The target is the HPr domain-containing protein from unclassified Candidatus Omnitrophota.

Target sequence: MDKVEQEIVVNNIHGLHARPAALFVQIANKFDSAVQLEKDGDIVDGKSIIAVLSLGVTKGTRIKLMLEGDDANEAFMELRKFLEENNA

Starting binder sequence: SNLGGLPPEQRRKALSILGLIRGSSAEFEREIRKAAESGDYARAEALRKLFAIVVRVIEEQLQEVINQ

All structures and outcomes here come from computation, not experiment.

## Step 1: position 28

The binder changes from F to Q at position 28, in helix 1, where the ring rests against target I50. The variant ranks far lower than the start, which remains the incumbent. No reliable bound arrangement is predicted, so contacts cannot be compared, but a polar amide is probably a poor partner for isoleucine.

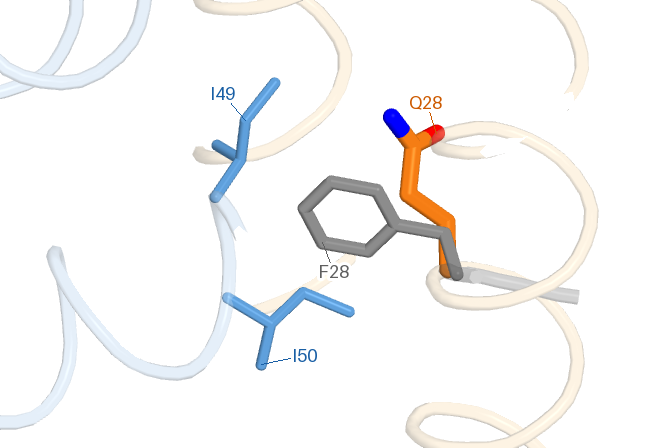
F to Q at position 28 near target I49 and I50, with the old side chain gray, the new one orange and target residues blue. The close-ups each come from a single predicted structure, whose polar contacts are dashed; only those that persist from model to model count as bonds in the text.

## Step 2: position 61

In helix 2, binder Q61 lies against target L23. Changing Q to M at position 61 gives a design that ranks far higher and becomes the incumbent. The methionine keeps L23 and also reaches target R19 and A22. Its flexible, nonpolar chain likely suits this helical patch, where even arginine offers a hydrocarbon stem.

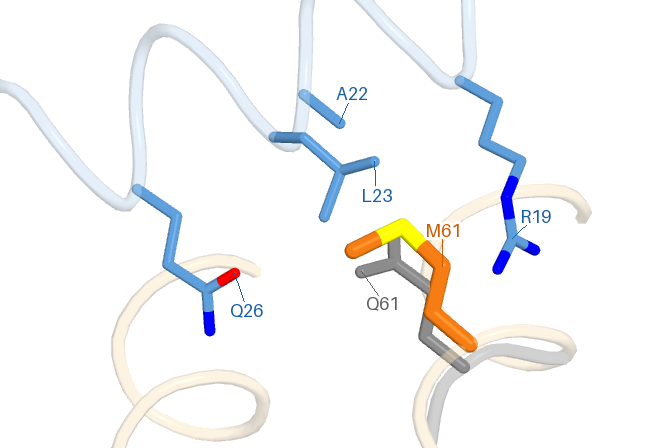
Q to M at position 61, with target R19, A22, L23 and Q26.

## Step 3: position 28

Next comes F to G at position 28, removing the side chain that meets target I50. This ranks far lower than the incumbent. Glycine makes no lasting contact, and although binder L50 and F51 now touch I50, they apparently cannot replace the ring. Glycine may also loosen the helix.

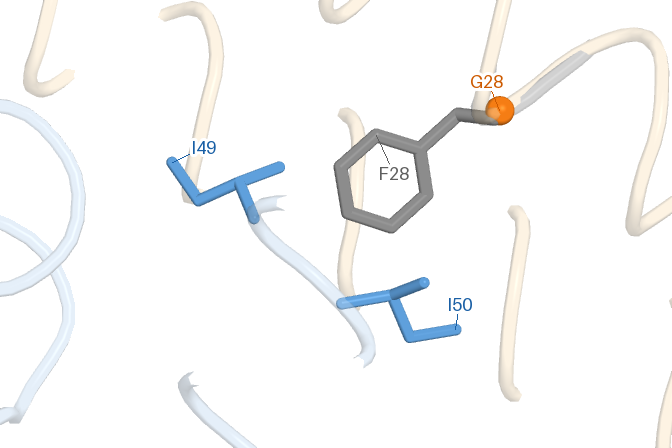
F to G at position 28, beside target I49 and I50.

## Step 4: position 20

Binder L20, in helix 1, contacts target A22 and V25. With L to F at position 20, the design ranks about level, and the incumbent stays. The ring keeps both partners and adds target Q26, while binder M61 loses A22. The gain and loss may offset each other.

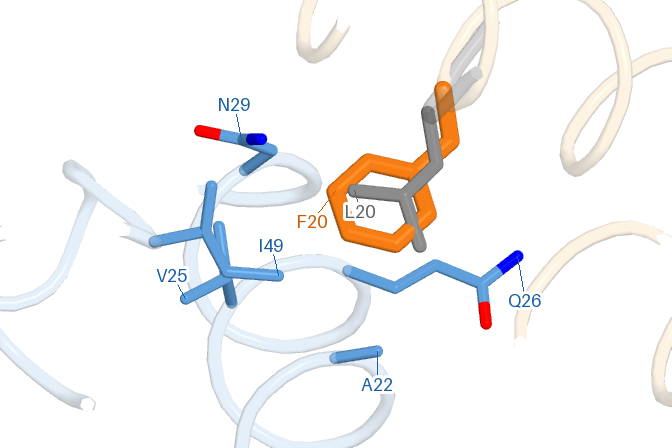
L to F at position 20, with target A22, V25, Q26, N29 and I49.

## Step 5: position 20

The same leucine, against target A22 and V25, is shortened by changing L to V at position 20. The result ranks lower. Valine touches only target Q26, suggesting that it is too short to cover the nonpolar pair.

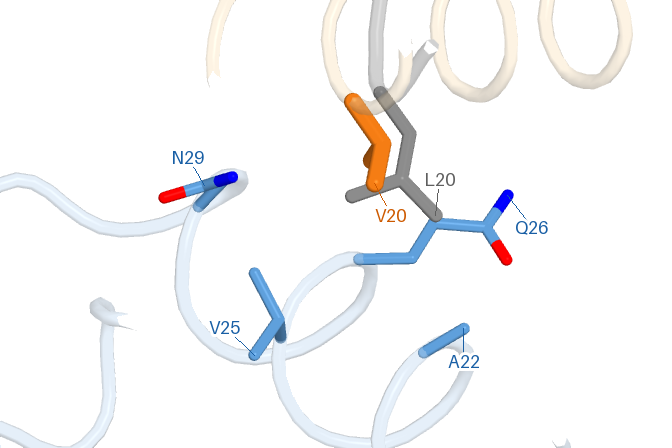
L to V at position 20, with target A22, V25, Q26 and N29.

## Step 6: positions 17, 20 and 61

This step combines I to A at position 17, L to H at position 20 and M to L at position 61. Beforehand, binder I17 grazes target Q26, L20 meets target A22 and V25, and M61 spans target R19, A22 and L23. The combination ranks far lower.

The alanine still grazes Q26, the histidine adds Q26 to the old contacts, and the new leucine misses A22. A polar ring on a nonpolar patch could be costly, as could shorter reach at 61, but the effects cannot be separated.

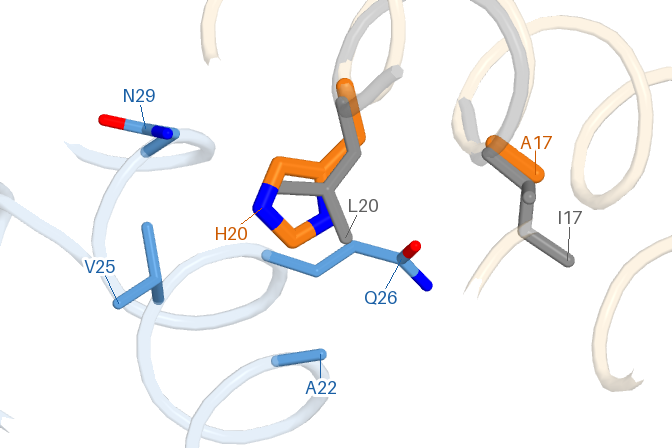
L to H at position 20 and I to A at position 17, with target A22, V25, Q26 and N29.

## Step 7: position 54

Binder V54, in helix 2, touches target I49. After a change of V to F at position 54, the design ranks far lower. The ring retains I49 and reaches target A22, which binder M61 loses. Binder L20 and F28 also gain target Q26 and I49, respectively. Despite the added contacts, the bulky ring may crowd the interface.

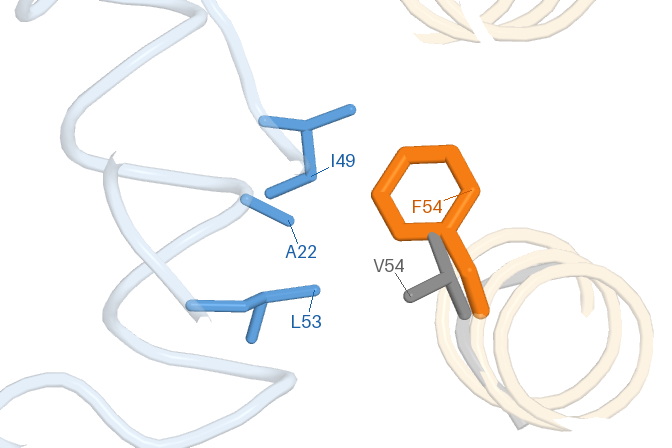
V to F at position 54, among target A22, I49 and L53.

## Step 8: position 13

The change is K to E at position 13, in helix 1, where lysine only brushes target Q26. This variant ranks higher and takes over as the incumbent. The glutamate forms a hydrogen bond with Q26, a plausible source of the gain, since a carboxylate readily accepts such a bond from a glutamine amide.

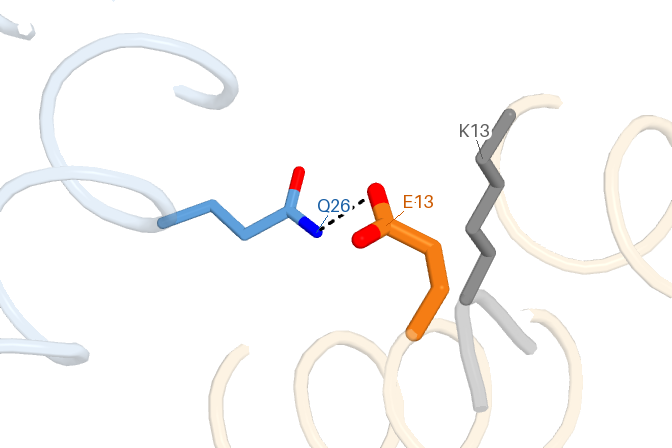
K to E at position 13, next to target Q26.

## Step 9: position 24

Binder S24, in helix 1, makes glancing contact with target I49. Changing S to V at position 24 leaves the rank essentially unchanged, so the incumbent keeps serine. Valine settles against I49 and binder I58 meets target A22, but binder V54 loses I49. Nonpolar contact seems mostly to be redistributed.

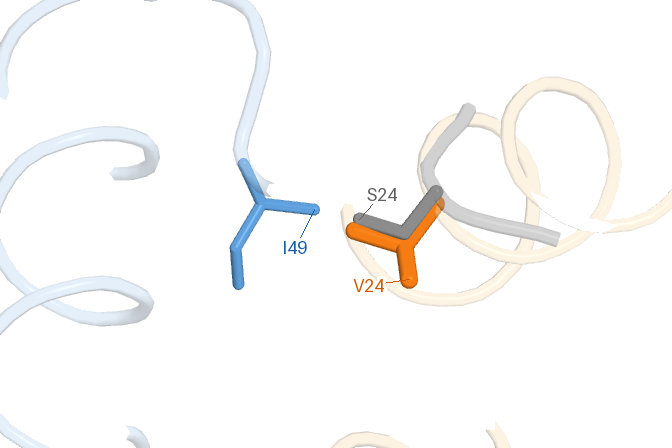
S to V at position 24, next to target I49.

## Step 10: position 28

A change of F to Y at position 28 adds a hydroxyl to the ring that sits on target I50. The design ranks lower. Tyrosine only skims I50, and binder E27 fits less closely against target S48. Binder L20 trades target A22 and V25 for I49, while binder I53 reaches target A18. Accommodating the polar hydroxyl may shift the binder.

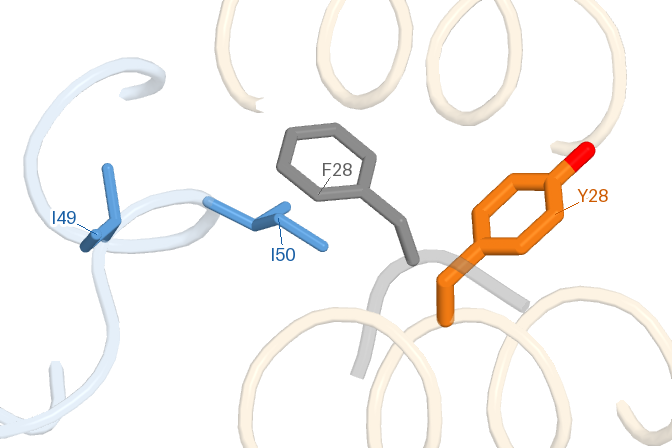
F to Y at position 28, beside target I49 and I50.

## Step 11: position 25

Binder S25, in helix 1, has no consistent target partner. The variant with S to I at position 25 ranks alongside the incumbent and is not kept. Isoleucine finds no partner either, which probably explains the indifference.

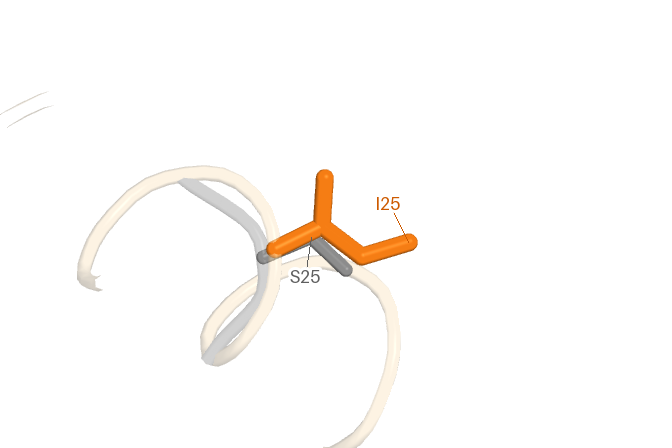
S to I at position 25, with no target residue near enough to draw.

## Step 12: position 47

In helix 2, the binder changes from L to V at position 47, where leucine leans on target I50. It ranks lower than the incumbent. Valine has no stable contact with the target, so this position likely needs a longer side chain.

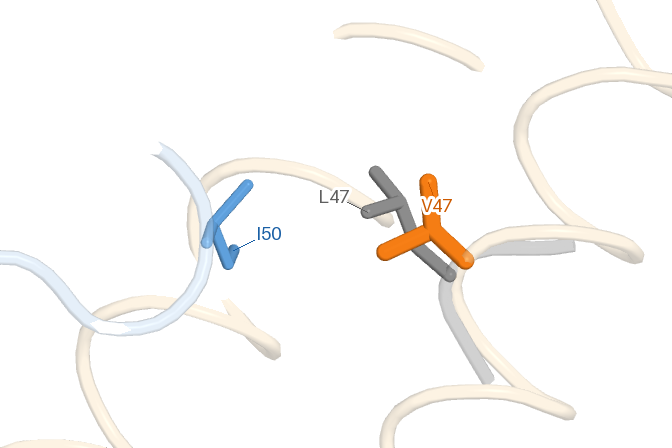
L to V at position 47, with target I50.

## Step 13: positions 21, 24 and 55

The changes are I to R at position 21 and S to V at position 24, in helix 1, plus V to L at position 55, in helix 2. Of the old residues, only the serine touches the target, lightly, at I49. The design ranks higher, and all three changes pass into the incumbent.

Binder V24 and F28 now both press on I49, while binder M61 loses target A22. Binder R21 and L55 make no regular target contact. Valine alone made little difference in step 9, so the gain seems to need at least one of the other changes, in a way the contacts do not explain.

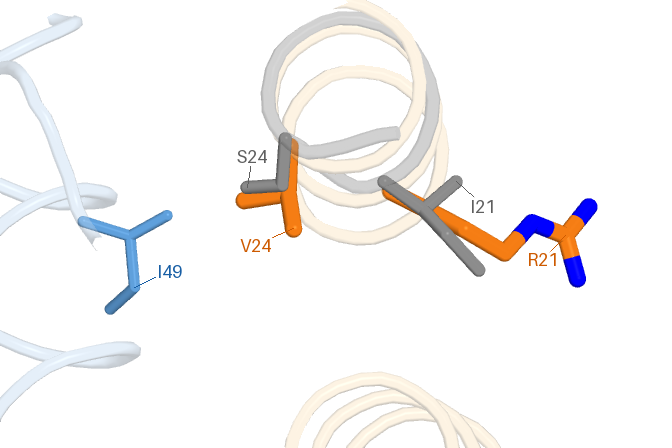
S to V at position 24 and I to R at position 21, with target I49.

## Step 14: position 47

Changing L to F at position 47 puts a ring in place of the leucine beside target I50. The variant ranks about the same, and leucine stays. Phenylalanine preserves the contact that valine lost, suggesting that reach matters more here than exact shape.

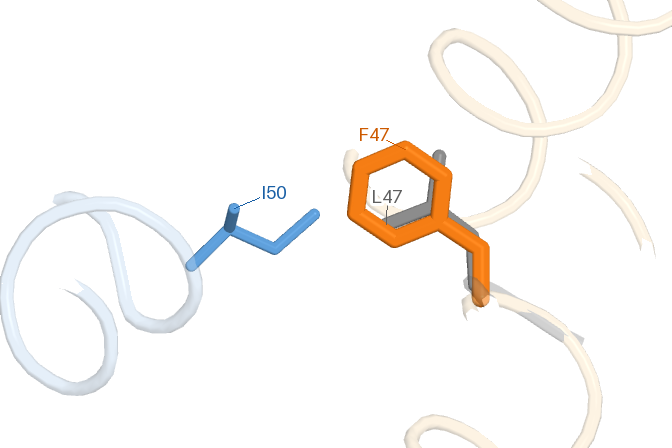
L to F at position 47, with target I50.

## Step 15: position 20

In the incumbent, binder L20 covers target A22, V25 and Q26. With L to K at position 20, the design ranks far lower. Lysine retains only Q26, binder E13 loses its hydrogen bond to that residue, and binder F28 leaves target I49. The charged side chain probably avoids the nonpolar patch and unsettles neighboring contacts.

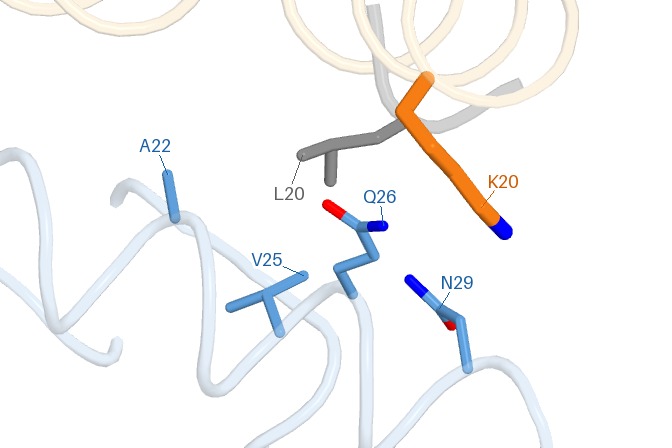
L to K at position 20, with target A22, V25, Q26 and N29.

## Step 16: positions 27, 28 and 64

This step joins E to W at position 27, F to W at position 28 and E to Q at position 64. Binder E27 nestles against target S48 and I50, hydrogen bonding to S48 and the backbone of I49 and I50. Binder F28 touches both isoleucines, and binder E64, in helix 2, forms a salt bridge with target R19. The variant ranks far lower.

It cannot be placed on the target with confidence. Losing both carboxylates while adding bulky rings could explain this, though no single change can be blamed.

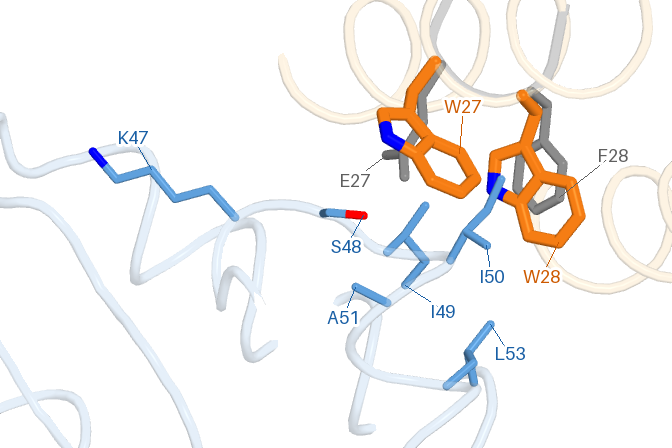
E to W at position 27 and F to W at position 28, laid onto the incumbent's pose, with target K47, S48, I49, I50, A51 and L53.

## The resulting design

The best design overall comes from step 13 and carries E13, R21, V24, L55 and M61. It ranks far higher than the start, and its interface is confidently predicted.

Final binder sequence: SNLGGLPPEQRREALSILGLRRGVSAEFEREIRKAAESGDYARAEALRKLFAIVLRVIEEMLQEVINQ

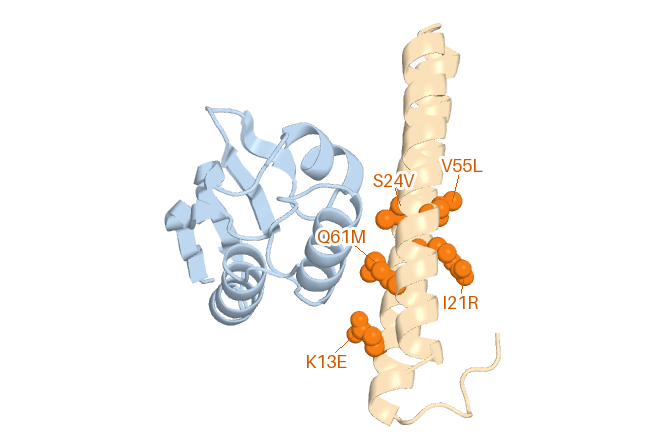
The final complex, with the target pale blue, the binder pale orange and side chains that differ from the start as orange spheres.

## What this target wants

The predictions favor nonpolar side chains of suitable length on two target patches. Around target I49 and I50, they prefer phenylalanine at binder position 28, leucine or phenylalanine at 47, and valine over phenylalanine at 54. Along the target helix bearing A22, L23 and V25, they favor leucine or phenylalanine at binder position 20 and methionine over glutamine at 61.

Polar contacts complete the modelled interface. Glutamate is favored over lysine at binder position 13, where it joins binder S16 in hydrogen bonding to target Q26. Binder E27 engages target loop residue S48 and the adjoining backbone, and binder E64 pairs with target R19, though neither is tested alone.

The predictions argue against glycine or polar groups at binder position 28, valine at 20 or 47, lysine at 20 and a bulky ring at 54.